Mutational study of a minibinder against an Akkermansia thioredoxin domain-containing protein

The target is a thioredoxin domain-containing protein from Akkermansia.

Target sequence: MKKLITLLTVCSLSVLSQAWADVKLPKGTFTTDRLEEALKTAREQKKPVAYLYTNTATTCPLASGASEGFLEAVGRRCVLVYLPVKDGKKSGVSDAVKTALKQGKYYPKLVLTDTDGGRAQCFTYEAYKADSKKTGREIKRQITALSKKQG

Starting binder sequence: NNEKPLSEKDKEDFRQVLEEHAKDEQKELVAYFRKVKNSKSEQEIKKYFRAVLHESKLTMNEEKDENYDTKEMEKILDEFVDEYYERVKALV

In silico complex, binder last:
């Protein structure tokens, strides 16, 4: 079993390397114009949906580090949807996700839902900053809970 | 090019957005300064502070529901970073 600290060390090394890198999204990440395809894929693969609210072009090392931390915690266990933070544009996501995104003042944010888009839960930049290890564990625990059918 | 000029009130409001953002990130910015003050130049440290705080431009635009002049905001940001650097140096 690999420890989370090893994976977070790779993300932290981007700061130590003194290079500010864009957030690289995994292959197969959906955008909001393909949201219906993402939901269909989540149902077919029986995976939760993870909405990553971020700016992939950010030069802010704290924002990019937290975005990478969220991506690491999600791994391949969710269908991933990218929500850009660009001003003036509203995403086509459900009201539940929009409401969940109101938590926290800053980006990035990670919203997890079940395959039907319900049980939305937001993990904020502020929570990650306060305790990245605890936040990573909580994300993984929620993914496990959302992956299990109750009933 | 539909950027709106900042009024004097808008400029003061943006300085307050920067103050709040710097306060919210102060623990991380001070920790960075303590870590690198003996190995990095003032200009390199200011570059890091700027990289963190430039997101306040997005905050300002969203709070006002506007698209303000980016160059004017960047000038205010640079002035703020210069002042903030001196504050952090004095704290440490």
């Amino acid at each position: 079993m690999k420890k989370l600290i090893t994976l977070l060390t790779v993300c932290s090394l981007s700061v130590l390397s003194q290079a500010w890198a864009d957030v690289k999204l995994p292959k197969g990440t959906f955008t909001t114009d393909r949201l219906e395809e993402a939901l269909k894929t989540a149902r077919e693969q029986k995976k939760p949906v993870a909405y990553l609210y971020t700016n992939t072009a950010t030069t802010c090392p704290l924002a990019s580090g937290a975005s990478e931390g969220f991506l690491e915690a999600v791994g391949r266990r969710c269908v991933l949807v990218y929500l850009p933070v660009k001003d003036g544009k509203k995403s086509g996501v459900s009201d539940a996700v929009k409401t969940a995104l109101k938590q926290g003042k800053y980006y990035p944010k990670l919203v997890l839902t079940d395959t039907d888009g319900g049980r939305a839960q937001c993990f904020t930049y502020e929570a990650y900053k306060a305790d990245s290890k605890k936040t990573g564990r909580e994300i993984k625990r929620q993914i496990t809970a959302l992956s299990k059918k109750q009933g | 090019n539909n950027e709106k000029p900042l009024s004097e009130k808008d400029k003061e409001d943006f300085r307050q957005v920067l103050e709040e953002h710097a306060k919210d990130e102060q623990k991380e910015l001070v920790a960075y300064f303590r870590k690198v003050k003996n190995s990095k130049s003032e200009q390199e440290i200011k570059k890091y502070f700027r990289a963190v705080l430039h997101e306040s431009k997005l905050t300002m635009n969203e709070e006002k529901d506007e698209n303000y002049d980016t160059k004017e905001m960047e000038k205010i940001l640079d002035e703020f970073v210069d002042e903030y650097y001196e504050r952090v140096k004095a704290l440490v």

All structures and effects described here are predictions, and none rests on a binding measurement.

The first candidate, E25F/E55D/N61K, is disfavored by the calculation relative to the starting design, which serves as the template. Binder E25 forms a hydrogen bond with target Y125 and a salt bridge with K129; phenylalanine gives up both and lies against target L62, Y106 and Y125. Binder D55 keeps the hydrogen bonds to target T58 and Y107, and position 61 has no lasting contact. The binder shifts and gains polar contacts elsewhere, but these may not repay the losses at position 25.

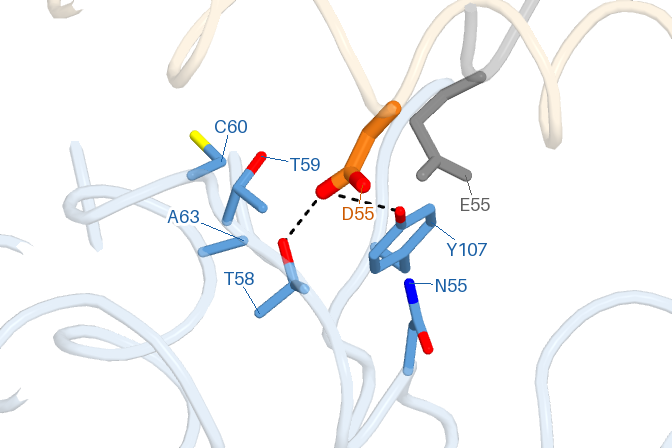
E55D near target T58, C60 and Y107, with the old side chain in gray, the new one in orange and target residues in blue. Each close-up shows one of several predicted models, with close polar atoms joined by dashes; the text counts only contacts that most of the models share.

For E25Y/K35Q, the predicted effect is negative. Tyrosine meets target L62, Y106 and Y125 as phenylalanine does, and its hydroxyl replaces neither polar bond of the glutamate. Since binder position 35 makes no stable target contact, the missing carboxylate is the likelier cause.

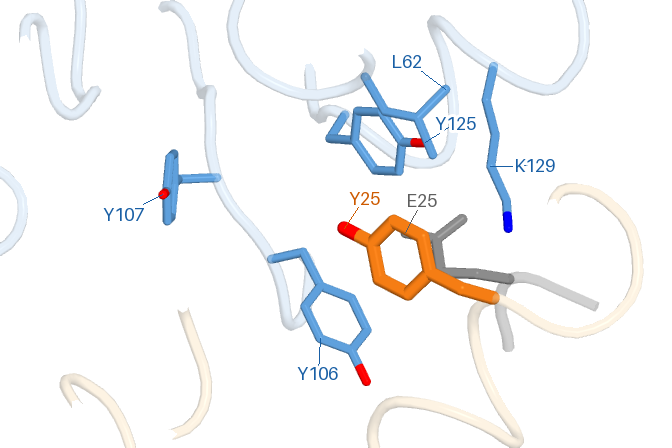
E25Y among target L62, Y106, Y125 and K129.

L29A is predicted to be damaging. Neither side chain engages the target steadily, and the bonds gained elsewhere do not explain the result. The leucine may support the binder's own fold.

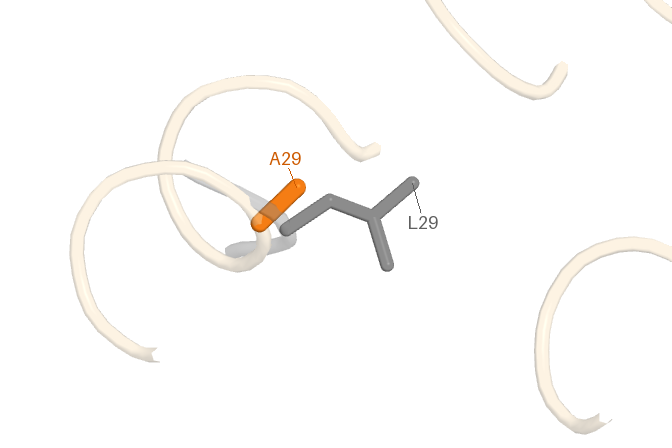
L29A, with no target residue near enough to be drawn.

E20D/E55L/E62P is expected to reduce affinity. Shortening binder E20 by one methylene removes its salt bridge to target K105. Leucine at 55 still rests on target C60 and Y107, but its side chain cannot hydrogen-bond to T58 or Y107. Proline may also distort the binder's second helix, and the binding position shifts. Any of these changes could contribute.

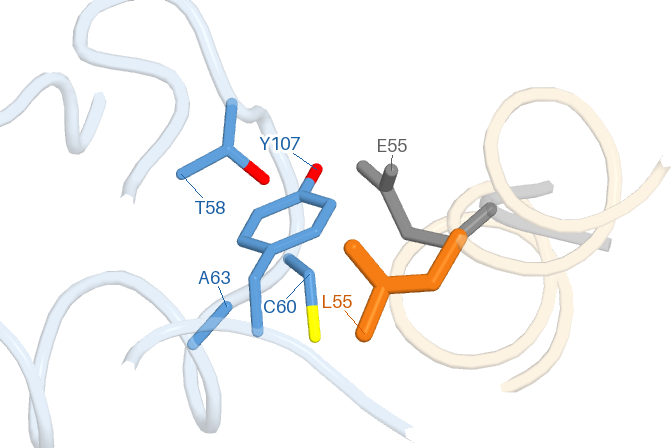
E55L beside target T58, C60, A63 and Y107.

The calculation strongly disfavors E25G/K40Y/L58R and finds no reliable arrangement of the complex. Glycine removes the side chain that bonds to target Y125 and K129, and it is a poor helix former. Arginine brings a charge to where binder L58 lies against target V85 and Y107. Both are plausible liabilities, whereas binder K40 sits in a loop without a stable target partner.

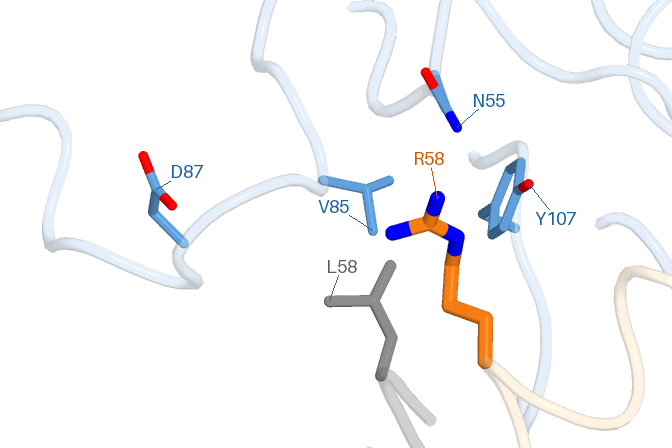
L58R near target N55, V85, D87 and Y107.

D24A/K35A/E62Y is predicted to weaken binding severely, leaving the binder's placement uncertain. In the template, binder D24 pairs with target K105 and hydrogen-bonds to Y106, neither of which a methyl group can do. Binder K35 and E62 have little contact to lose, so D24A is the leading suspect, although the added tyrosine may also interfere.

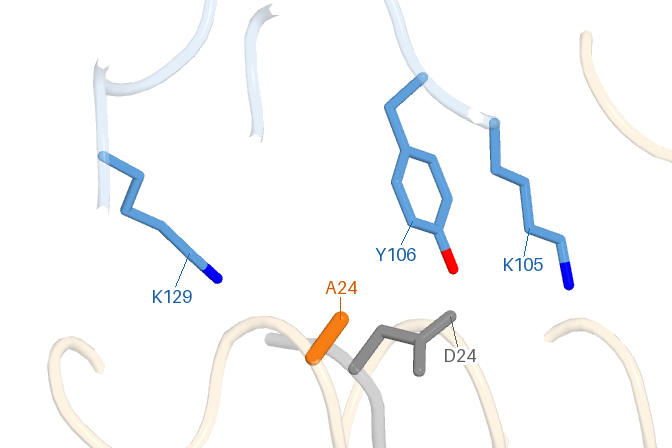
D24A alongside target K105, Y106 and K129.

H21N has a large negative predicted effect, and no well-defined complex emerges. Binder H21, in the first helix, lies against target Y106. Asparagine preserves some of histidine's hydrogen-bonding ability but lacks its ring, which suggests that the fit of a flat aromatic surface against the tyrosine matters here.

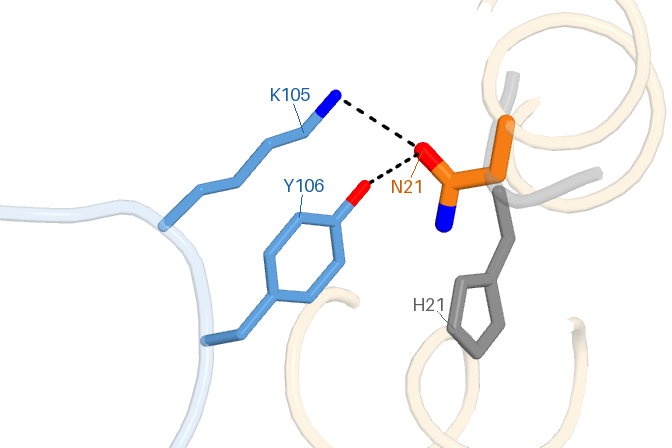
H21N next to target K105 and Y106.

E55N is predicted to be tolerated, with no clear gain, and the template stands. The amide maintains the hydrogen bonds to target T58 and Y107, while contact with target C60 and the bond from binder H54 to target T59 disappear. Position 55 therefore seems to need hydrogen bonding more than a negative charge.

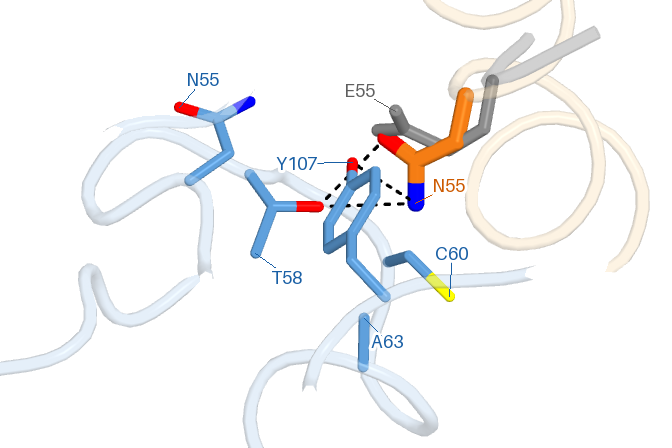
Binder mutation E55N among target N55, T58, C60 and Y107.

E28K is expected to reduce affinity sharply. Binder E28 lies against target L62 and K129, and with lysine in its place the binder cannot be positioned with confidence. Repulsion is a reasonable explanation, since the mutation sets one positive charge beside another.

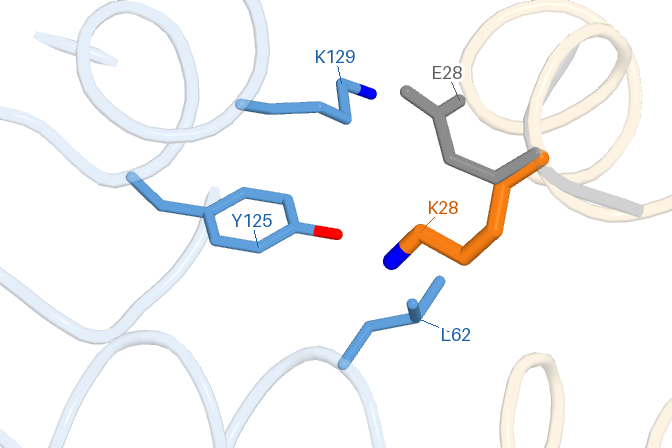
E28K laid onto the template's pose, with target L62, Y125 and K129.

E55D/T59L/D65G is predicted to be advantageous and becomes the template. Binder D55 hydrogen-bonds to target N55 as well as T58 and Y107. Binder L59 reaches the rings of target Y106 and Y107, where threonine has no lasting contact, and loop position 65 remains unengaged. As the binder shifts, its L58 meets target N55, and the backbone of its A51 replaces H54 as the partner of target T59. Because E55D also occurs in a disfavored candidate, the new nonpolar contact is an attractive explanation, but no mutation is tested alone.

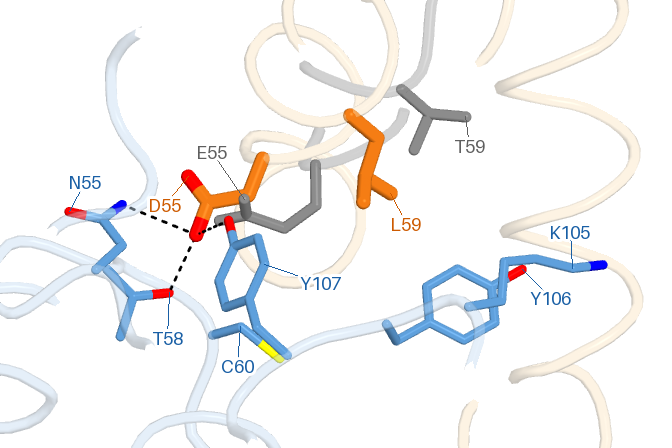
Binder mutations E55D and T59L with target N55, T58, Y106 and Y107.

Against this template, H21T/K35L is predicted to weaken binding. Threonine still touches target Y106, and binder position 35 again has no stable partner, so no lost contact accounts for the result. A small branched side chain may cover the tyrosine less well than histidine does, consistent with H21N, though K35L could share the blame.

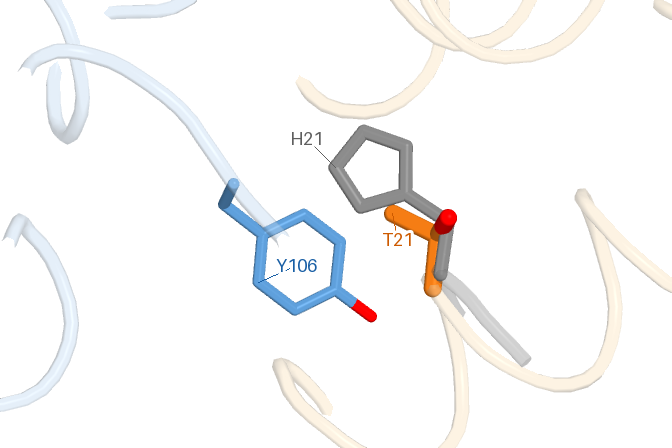
H21T beside target Y106.

E25M/D55K/E62F is strongly disfavored, and the calculation yields no dependable binding geometry. Each mutation removes a hydrogen-bonded carboxylate from the binder: E25 engages target Y125, D55 engages target N55, T58 and Y107, and E62 in this template reaches target Y53. The salt bridge from E25 to target K129 is also forfeited. Lysine probably fits the aspartate's site poorly, but the individual costs cannot be separated.

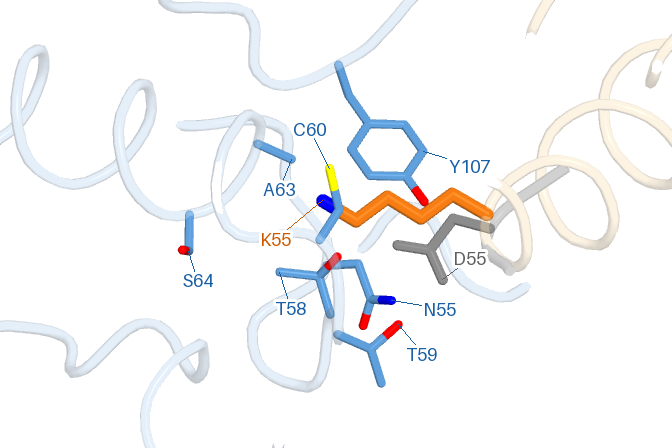
D55K superimposed on the template's pose, near target N55, T58, C60 and Y107.

The predicted effect of D24W is negative. Tryptophan spreads over target Y106, E126 and K129 and retains the backbone hydrogen bond to K129, but loses the salt bridge to target K105 and the hydrogen bond to Y106. As at binder position 25, aromatic bulk appears to be a poor exchange for well-placed polar bonds.

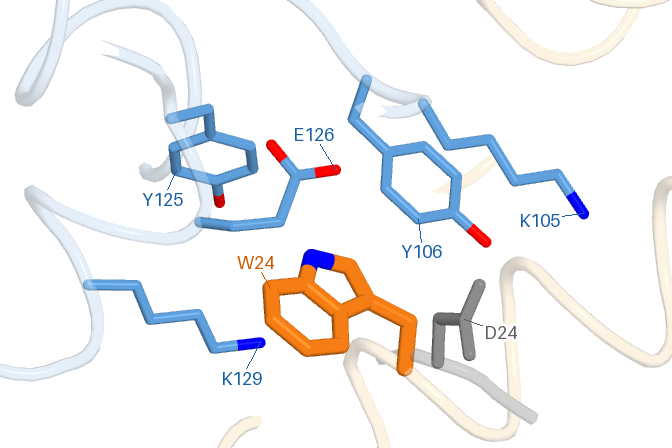
D24W among target K105, Y106, E126 and K129.

M60L/N61M is expected to enhance affinity, and both mutations enter the template. Binder M61 settles against target K86, a contact that asparagine does not sustain. A flexible nonpolar side chain suits the methylene groups of a lysine, which may explain the gain. Position 60 has no stable target contact before or after, although it could act through the binder's internal packing.

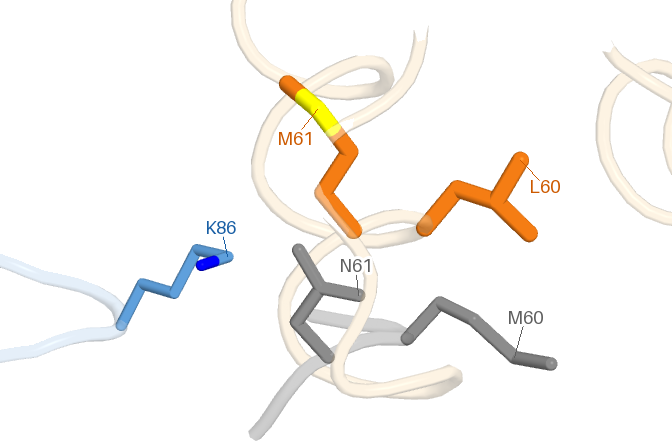
N61M and M60L, shown with target K86.

H54S is favored by the calculation and is carried forward. Both histidine and serine only graze target T59, and the differences appear nearby: binder D55 gains a backbone hydrogen bond to target Y107, and binder L58 recovers contact with target V85 and Y107. The smaller side chain may let the second helix seat more closely.

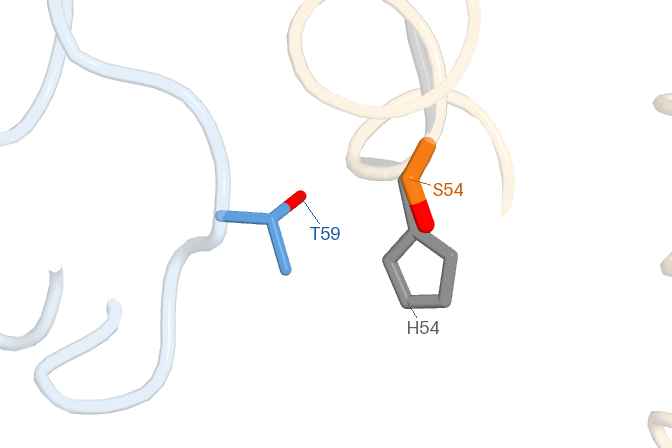
H54S next to target T59.

K40Y/K47E/D55E is predicted to be tolerated, leaving expected affinity about the same, and is not adopted. Binder positions 40 and 47 make no persistent target contacts. Glutamate at 55 keeps the bonds to target T58 and Y107 and exchanges the bond to target N55 for contact with C60, while binder A51 loses its main-chain bond to that cysteine. Either acid appears serviceable here.

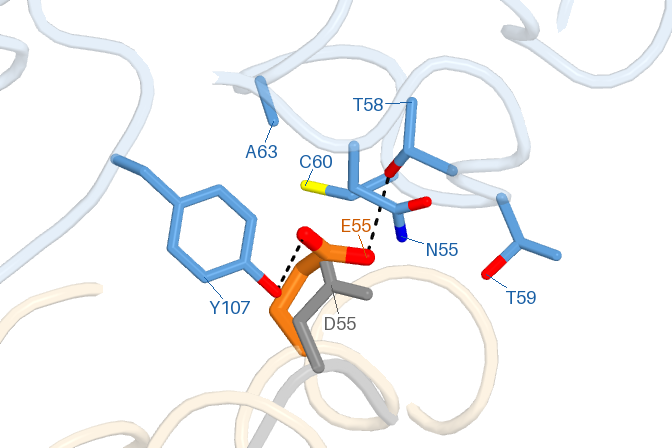
D55E near target N55, T58, C60 and Y107.

The best design carries E55D/T59L/D65G, M60L/N61M and H54S. The calculation strongly favors it over the starting design and models its interface with confidence.

Final binder sequence: NNEKPLSEKDKEDFRQVLEEHAKDEQKELVAYFRKVKNSKSEQEIKKYFRAVLSDSKLLLMEEKGENYDTKEMEKILDEFVDEYYERVKALV

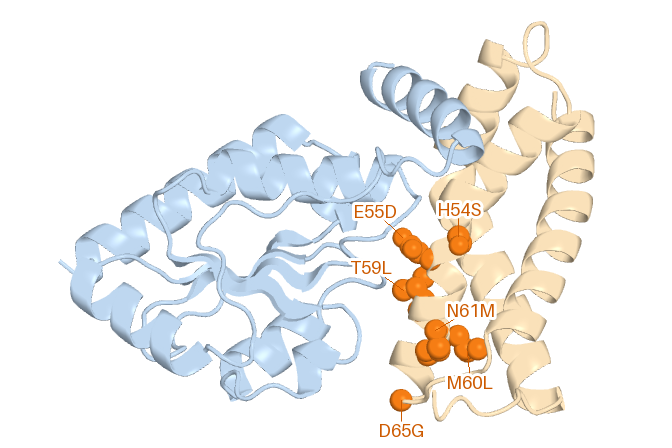
The whole final complex, with the target in pale blue, the binder in pale orange and side chains that differ from the start as orange spheres.

On the binder's first helix, the predictions favor acidic side chains facing two target lysines: E20 and D24 toward K105, and E25 and E28 toward K129. Binder D24 and E25 also hydrogen-bond to target Y106 and Y125, respectively, and histidine is preferred at 21, against Y106. Single mutations support these preferences at 21, 24 and 28, whereas those at 20 and 25 are inferred from combinations. Leucine is preferred to alanine at 29 despite having no steady target contact.

On the second helix, the predictions favor a hydrogen-bond acceptor at 55, whether aspartate, glutamate or asparagine, directed at target T58 and Y107. Around it they favor a small serine at 54 and, on the evidence of combined mutations, nonpolar side chains at 58, 59 and 61 that cover target V85, Y106, Y107 and K86. Binder E62 adds polar bonds to target Y53 and K89. Binder Y48, A51 and V52 line the target segment from T59 to P61, but their alternatives are untested.

The calculations argue against trading the first helix's interface acids for aromatic or very small residues, removing the ring at 21, or placing a positive charge at 28. Less directly, they also discourage leucine or lysine at 55, arginine at 58, and proline or aromatic residues at 62.